# Mutating a nanobody against RNA polymerase subunit sigma-24

The target is RNA polymerase subunit sigma-24 from Verrucomicrobiota.

Target sequence: MNGLPAKDDQAGWRVLFDELNPRVRGYLYRLLPDAADAEEIATEALATAWRTSERFTGGNVSTWIFGIAINLARNRRRSWLRRLARFTGLTPDIPEGAVEDNADVDERAALVKAAVQRLPEGLREPLILTAYSGLSHQEAGEALGLTAKAVERRVASARDRLRLDLLASSA

Starting nanobody, numbered sequentially along its chain: EVQLVESGGGLVQAGGSLRLFCAASGFTSRNSPTAWLRQAPGKRREWVALIYSPVDIDYADSVKDRFTISRDNAKNTVSLQMNSLKPEDTAIYFCARNNSKGELLWGQGTQVTVSS

Co-folded model of the target and the binder:
Amino acid sequence: MNGLPAKDDQAGWRVLFDELNPRVRGYLYRLLPDAADAEEIATEALATAWRTSERFTGGNVSTWIFGIAINLARNRRRSWLRRLARFTGLTPDIPEGAVEDNADVDERAALVKAAVQRLPEGLREPLILTAYSGLSHQEAGEALGLTAKAVERRVASARDRLRLDLLASSA
Amino acid sequence: EVQLVESGGGLVQAGGSLRLFCAASGFTSRNSPTAWLRQAPGKRREWVALIYSPVDIDYADSVKDRFTISRDNAKNTVSLQMNSLKPEDTAIYFCARNNSKGELLWGQGTQVTVSS
Repeated sequence: MNGLPAKDDQAGWRVLFDELNPRVRGYLYRLLPDAADAEEIATEALATAWRTSERFTGGNVSTWIFGIAINLARNRRRSWLRRLARFTGLTPDIPEGAVEDNADVDERAALVKAAVQRLPEGLREPLILTAYSGLSHQEAGEALGLTAKAVERRVASARDRLRLDLLASSA
Repeated sequence: EVQLVESGGGLVQAGGSLRLFCAASGFTSRNSPTAWLRQAPGKRREWVALIYSPVDIDYADSVKDRFTISRDNAKNTVSLQMNSLKPEDTAIYFCARNNSKGELLWGQGTQVTVSS
């Protein structure tokens, strides 16, 4: 997926959406409060990509669209925090670093997902983008606002912790 | 009609523990962002802990490492485990969630009293 279809290429955009929608939804399901939010933001991210396709200057289409989705998700969270702040008088200044996480299901997969859930906030998002969504360290960095080196270090740290955690889990 | 009910409060000695529960009814989403707030007599309401999503949890500095917020999807509840309680934790505790219109709602609260 090296470029965007022409804006009026409905078949091209349909192919792109069919490929990316499950990946974007899968990522958002891990970050957002519920499935309806994840589906709504995934749809909006893809619609925004189409509406603003002339702003794409090249590079990885997936990274660009994931960036749109991440910004929309962060805006949803920021809006909720502003409502809470008005209610309590807080000044929520939550850094743009990632804050995370949970997931779950089978025997072996459940052990791995539980270990991922125990990861510190800033390690899990880079791990999920690279391992689950297939982004390179550079692509994940572009999506997260981190350097590729920062992503690399966080992914390495996440994997080290998972290895130790899974070795400690005898069941 | 949308309702939130806090429970689990009570009287406890300093150093003790309590677990608060927030039950929601009438909400369309079990995973709506939820915060625990508290208000001591004569003081402003302050937030204590929040869970925005399964991966997005935060705490006020005053309770960090002593309190744990968690969500039980099977029971559609959010809880607050409070350990190493101090007299200054004495307050009415409220849970707050968004309704379907995005408005922040809270219940009547549950009293927590920590004796020295």

All structures and binding outcomes here are computed predictions, not experimental measurements.

## Y52→R and V55→F

The mutant carrying Y52→R and V55→F, both in CDR2, loses predicted binding strength against the starting design, our baseline. Binder Y52 rests against target P33, R77 and W80 and hydrogen-bonds to the R77 backbone, while binder V55 meets target L31. With a charge at 52 and extra bulk at 55, the nanobody cannot be placed reliably. We cannot separate the effects of the two mutations, and neither is kept.

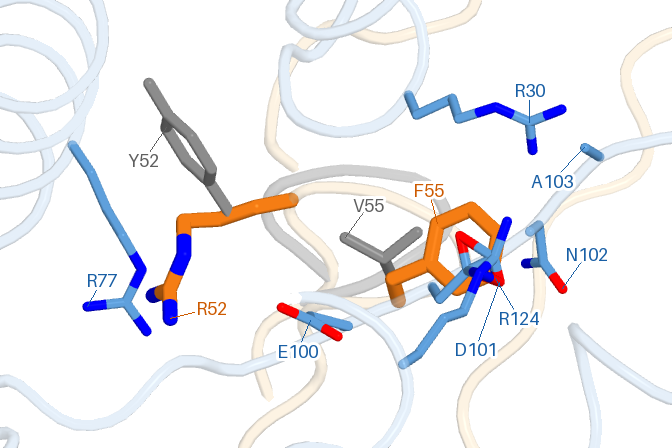
Y52→R and V55→F on the baseline pose near target R30, R77 and E100 to A103, with old side chains gray, new ones orange and target residues blue. The close-ups each come from a single predicted structure, whose polar contacts are dashed; the description keeps to bonds found in a majority of the models.

## N31→S and G102→R

Modelled with the target, the mutant combining N31→S in CDR1 and G102→R in CDR3 appears to be a stronger binder. The smaller S31 stays against target D34 but loses target P33. R102 preserves glycine's backbone hydrogen bond to target R83 and adds salt bridges to target D37 and E40, though it also approaches the positive R76. Framework R45 gains a hydrogen bond to the backbone of target F87. Neither mutation can be credited alone, and both enter the baseline.

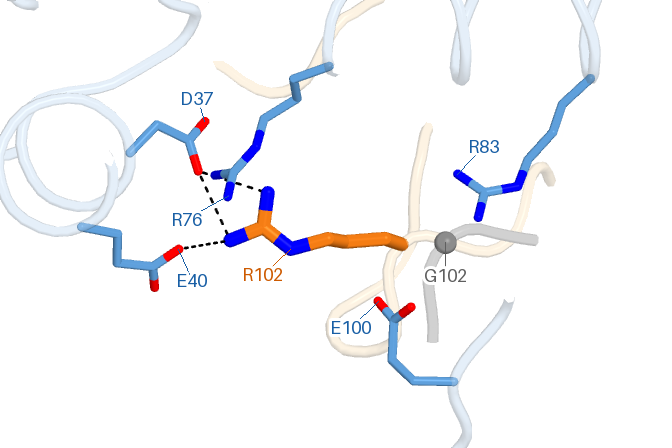
G102→R on the mutant's pose, with target D37, E40, R76 and R83.

## G26→A

Predicted binding holds about level with G26→A in CDR1. Neither glycine nor alanine makes lasting contact with the target, so the added methyl group probably has nothing to act on. The baseline keeps G26.

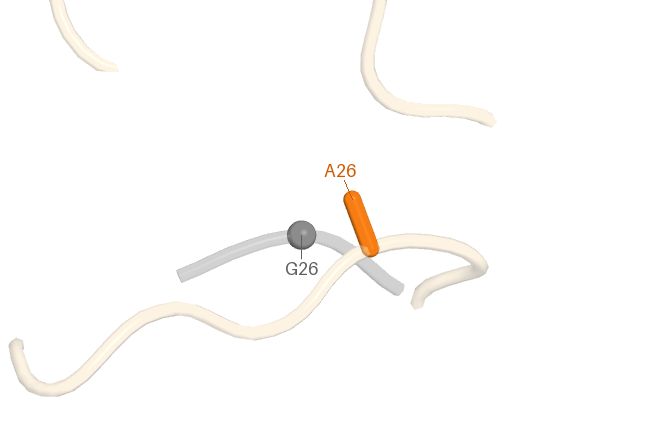
G26→A on the mutant's pose, with no target residue close enough to draw.

## P33→I and A35→V

With P33→I and A35→V in CDR1, the predicted interaction loses much of its strength. In the baseline, binder P33 lies against the target's own P33 and W80, and binder A35 against target W80 and L84. The mutant has no dependable pose. Both replacements are hydrophobic but larger and branched near the backbone, which suggests that room is tight at one or both sites. Both are dropped.

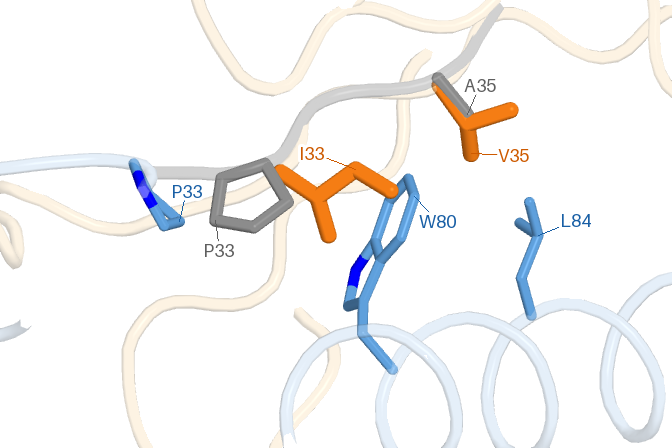
P33→I and A35→V on the baseline pose, with target P33, W80 and L84.

## R30→T

The CDR1 mutant R30→T looks like a weaker binder in the modelled complex. Neither side chain has a stable target partner in this comparison, so direct contacts do not explain the result. The nanobody does shift, and its framework W47 loses contact with target L90. R30 stays.

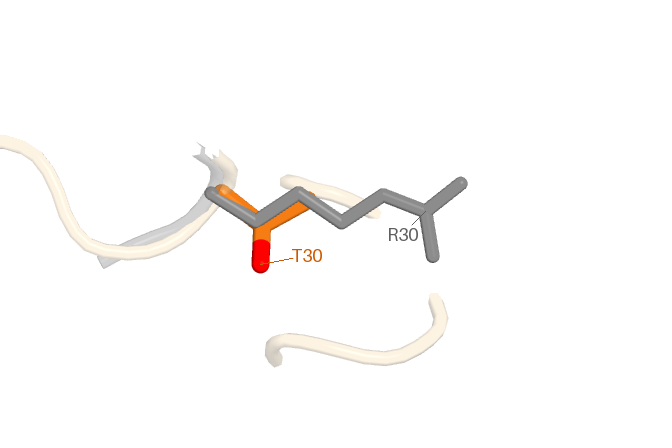
R30→T on the mutant's pose, with no target residue within drawing range.

## Y52→L

Predicted binding worsens sharply with Y52→L in CDR2. Leucine is hydrophobic, but it lacks the flat ring that fits against target P33, R77 and W80, and it has no hydroxyl to offer the R77 backbone. No reliable pose emerges, suggesting that hydrophobicity alone is not enough here. The baseline keeps Y52.

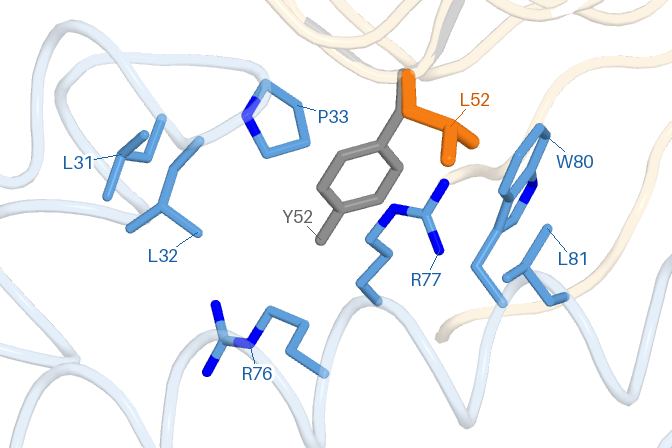
Y52→L on the baseline pose, among target residues including P33, R77 and W80.

## Y52→F

The Y52→F mutant makes a weaker predicted interaction than the baseline. Phenylalanine preserves the ring contacts with target P33, R77 and W80 and also reaches L32, but the hydrogen bond to the R77 backbone is gone. Since only a hydroxyl is removed, we can infer that the ring supports the pose and the hydroxyl adds to it. Tyrosine stays.

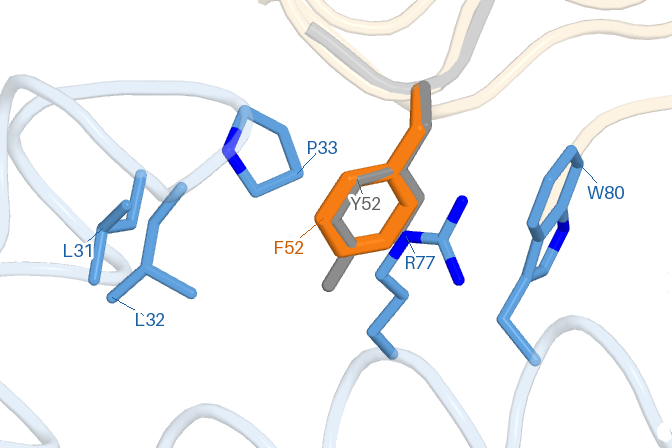
Y52→F on the mutant's pose, with target L32, P33, R77 and W80.

## V55→G

In the modelled complex, the CDR2 mutant V55→G appears to be a far weaker binder. V55 only grazes target R30 in this baseline, too little to explain why the mutant has no trustworthy pose. Glycine may loosen the loop that also carries binder Y52. V55 is retained.

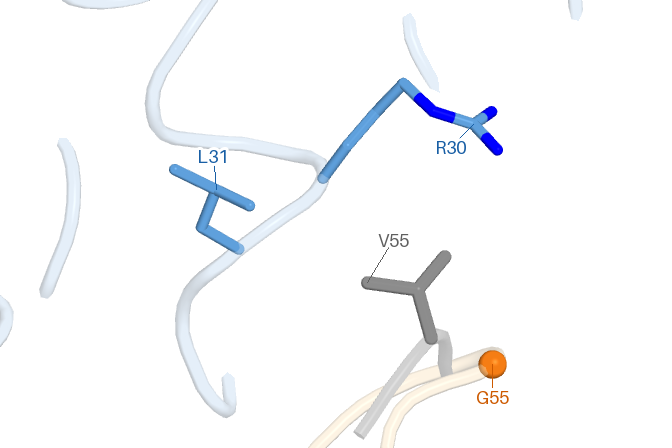
V55→G on the baseline pose, beside target R30 and L31.

## P33→L

Binding is predicted to worsen greatly with P33→L in CDR1. The binder's proline fits against target P33 and W80, whereas the leucine mutant cannot be positioned with confidence. This time A35 is untouched, so replacing proline is sufficient for the loss. Its compact ring and constrained backbone may both matter, and neither leucine nor isoleucine supplies them. Proline stays.

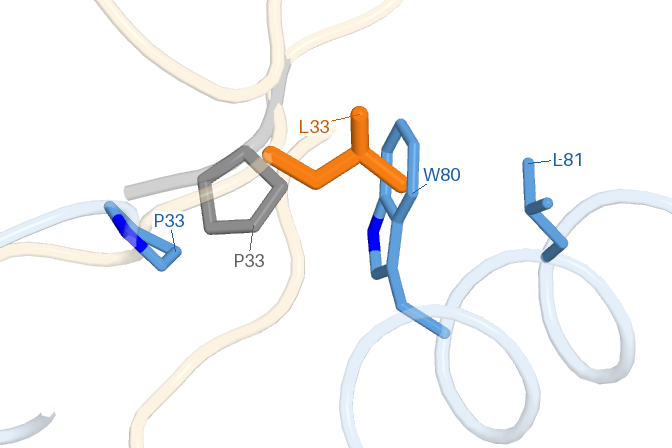
P33→L on the baseline pose, with target P33, W80 and L81.

## D58→H

With D58→H in CDR2, the predicted interaction gains strength over the baseline. Aspartate has no regular target partner, while histidine brushes target R77 and P95. Binder Y52 gains target L32, framework R45 moves from target F87 to T88, and framework L37 loses F87 as well. A largely neutral ring may suit the edge of this target loop better than a carboxylate, though such light contacts leave the cause uncertain. H58 joins the baseline.

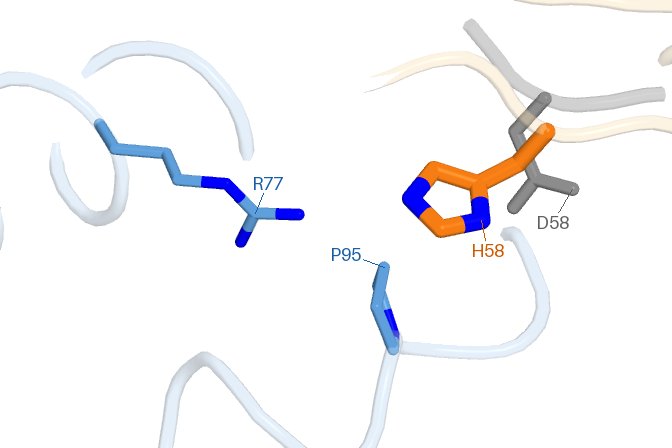
D58→H beside target R77 and P95.

## Y52→P

Modelled with the target, the Y52→P mutant seems a much weaker binder. Proline cannot reproduce tyrosine's fit against target L32, P33, R77 and W80 or its hydrogen bond to the R77 backbone, and it may also distort CDR2. As in the other mutants without an aromatic ring here, the pose is uncertain. Y52 remains.

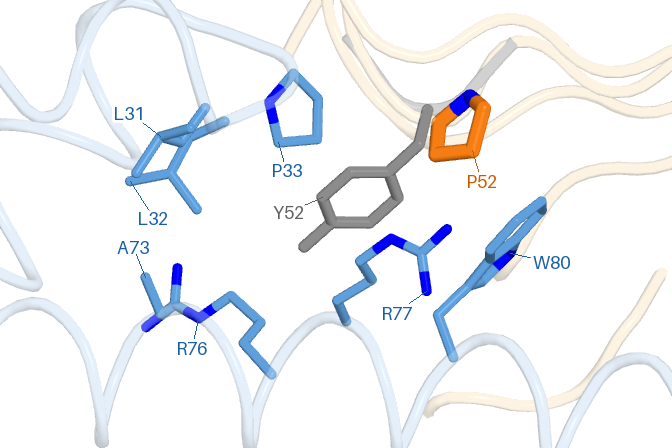
Y52→P on the baseline pose, among target residues including L32, P33, R77 and W80.

## T34→G

Predicted binding is essentially unchanged with T34→G in CDR1. Both residues merely skim target W80. Binder R71 gains a hydrogen bond to the backbone of target P33, and binder N98 gains one to target W80. In the framework, L37 picks up target L90 while R45 loses target T88. These rearrangements bring no clear net benefit, and the baseline keeps T34.

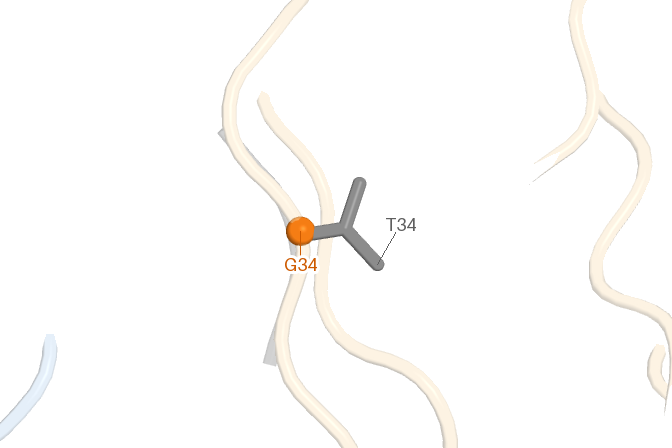
T34→G on the mutant's pose, with no target residue near enough to show.

## R30→K

The CDR1 mutant R30→K loses predicted binding strength. In the current baseline, binder R30 lies against target D34 and A36 and forms salt bridges with D37 and E40, despite the target's R76 nearby. Lysine has the same charge but sustains none of these contacts, and binder S31 loses its backbone hydrogen bond to target D34. Arginine's reach and broad guanidinium group may be what both lysine and threonine lack. R30 stays.

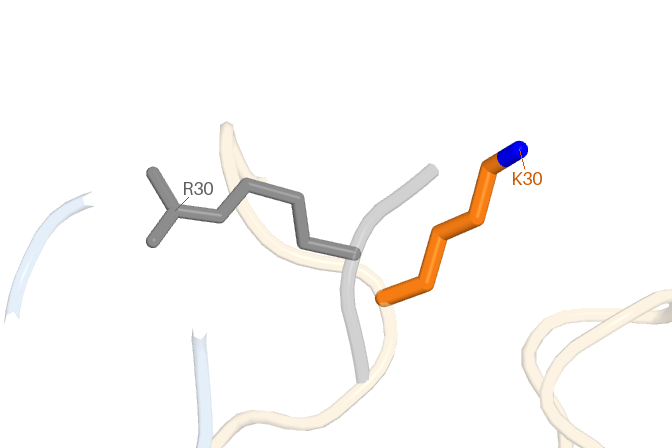
R30→K on the mutant's pose, with no target residue close enough to draw.

## R102→N

The CDR3 mutant R102→N appears to bind more strongly in the modelled complex. Asparagine gives up the salt bridges to target D37 and E40, but avoids the like charge of target R76. It keeps the backbone hydrogen bond to target R83 and also bonds to it through its side chain. Binder V55, N98 and W106 gain contacts with target L31, W80 and T88, respectively.

With binder R30 already engaging the acidic patch, a second arginine may cost more in repulsion than it returns. N102 enters the baseline.

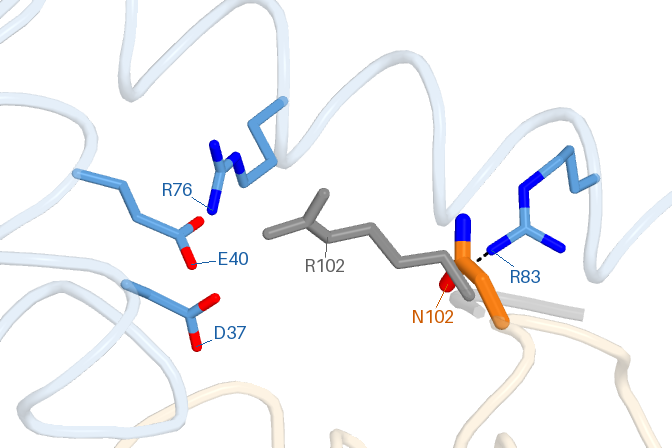
R102→N with target D37, E40, R76 and R83.

## P54→D and H58→I

Predicted binding falls steeply with P54→D and H58→I in CDR2. P54 lightly touches target R30 and L32, whereas D54 forms a salt bridge with target K113, outside the usual site. I58 keeps the contact that histidine now makes with target I94 and adds G97. Meanwhile, binder S53 and R45 lose hydrogen bonds to the target backbone, and binder W47 loses target P92. Removing proline may reshape CDR2, but neither mutation is tested alone. Both are discarded.

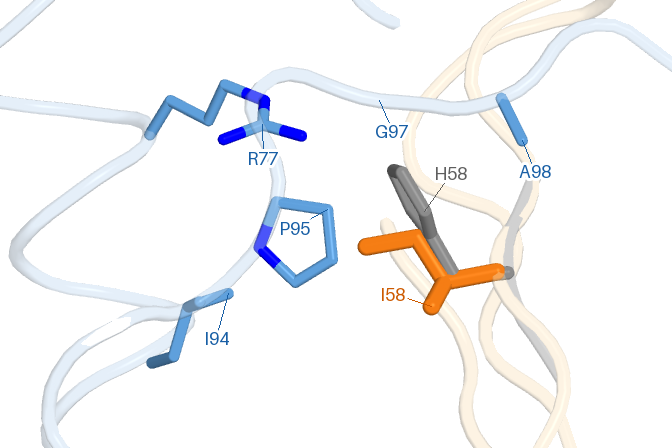
H58→I on the mutant's pose, with target R77, I94, P95 and G97.

## L104→Y and L105→I

With L104→Y and L105→I in CDR3, the predicted interaction weakens. Y104 retains leucine's contacts with target R83, L84 and F87 and adds packing and hydrogen bonds with target W80. Position 105 only brushes target F87, before and after. Binder L50 gains target P92, while binder V55 loses target R30. These contacts do not explain the decline, and they show that a busier interface need not be a better one. Both leucines stay.

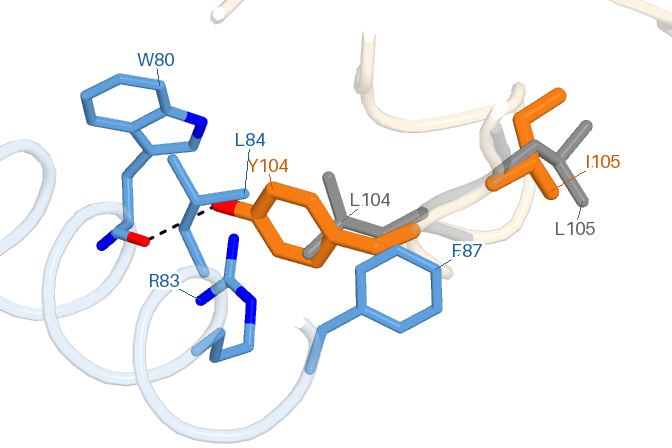
L104→Y and L105→I on the mutant's pose, with target W80, R83, L84 and F87.

## S31→H

Modelled in complex, the CDR1 mutant S31→H seems a stronger binder. Histidine gives up serine's side-chain hydrogen bond to target D34 but keeps the backbone bond and the packing there. Binder R71 gains a hydrogen bond to the backbone of target P33, and binder L104 reaches target W80. The benefit may therefore come from how the wider interface settles. H31 joins the baseline.

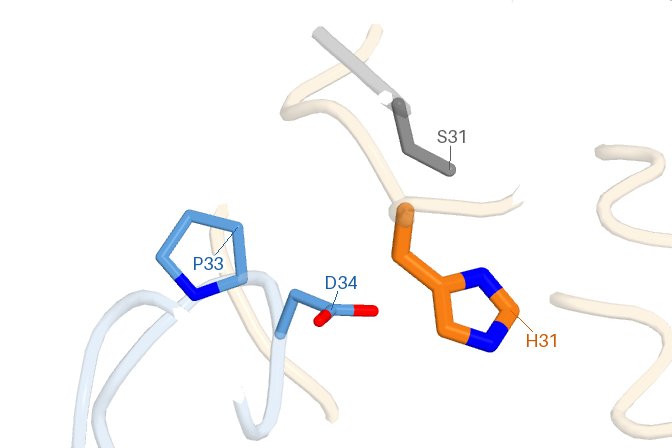
S31→H beside target P33 and D34.

## N102→R

Predicted binding worsens with N102→R in CDR3. The backbone hydrogen bond to target R83 persists, and arginine regains a salt bridge to target E40, but again lies close to target R76. Binder N98 and L104 both lose their contacts with target W80. This agrees with the earlier exchange in the opposite direction, where the salt bridges also seem not to repay their cost. N102 is kept.

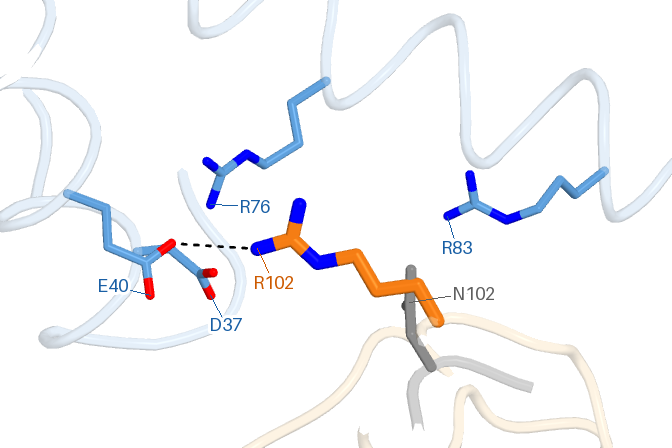
N102→R with target D37, E40, R76 and R83.

## The final design and what the target wants

The best design is the baseline reached with S31→H. It differs from the start by N31→H, D58→H and G102→N, and is predicted to bind far better, with a confidently modelled interface.

Final sequence: EVQLVESGGGLVQAGGSLRLFCAASGFTSRHSPTAWLRQAPGKRREWVALIYSPVDIHYADSVKDRFTISRDNAKNTVSLQMNSLKPEDTAIYFCARNNSKNELLWGQGTQVTVSS

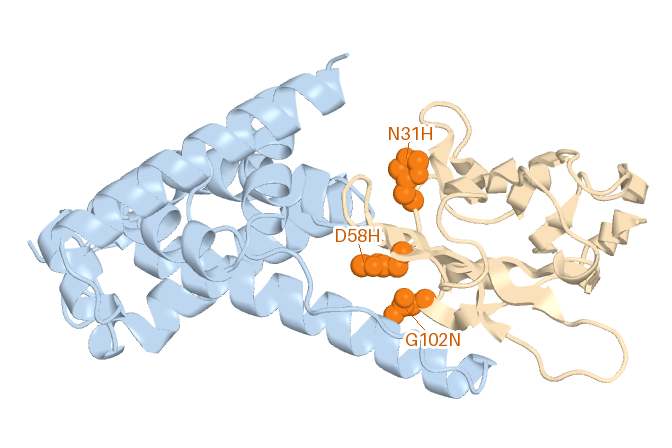
The final complex, with the target pale blue, the binder pale orange and the side chains that differ from the start as orange spheres.

The predictions favor close hydrophobic packing on the target helix bearing W80, L84 and F87, supplied by binder P33, A35, L50, Y52, L104 and W106, with N98 hydrogen-bonding to target W80. The clearest preferences are proline at 33 and tyrosine at 52, whose hydroxyl reaches the backbone of target R77. Nearby, binder S53, P54 and V55 cover target R30 to L32.

Around this core, the predictions favor arginine at binder position 30 for target D37 and E40, histidine at 31 against target D34, and histidine at 58 against target I94. At 102, where the backbone bonds to target R83, neutral asparagine is preferred to arginine.

They disfavor the tested replacements of binder R30, P33 and Y52, even the conservative R30→K and Y52→F, as well as glycine at 55. The paired mutations at 54 and 58 and at 104 and 105 also lower predicted binding, so a new salt bridge or hydrogen bond is not sufficient reason to keep a mutation.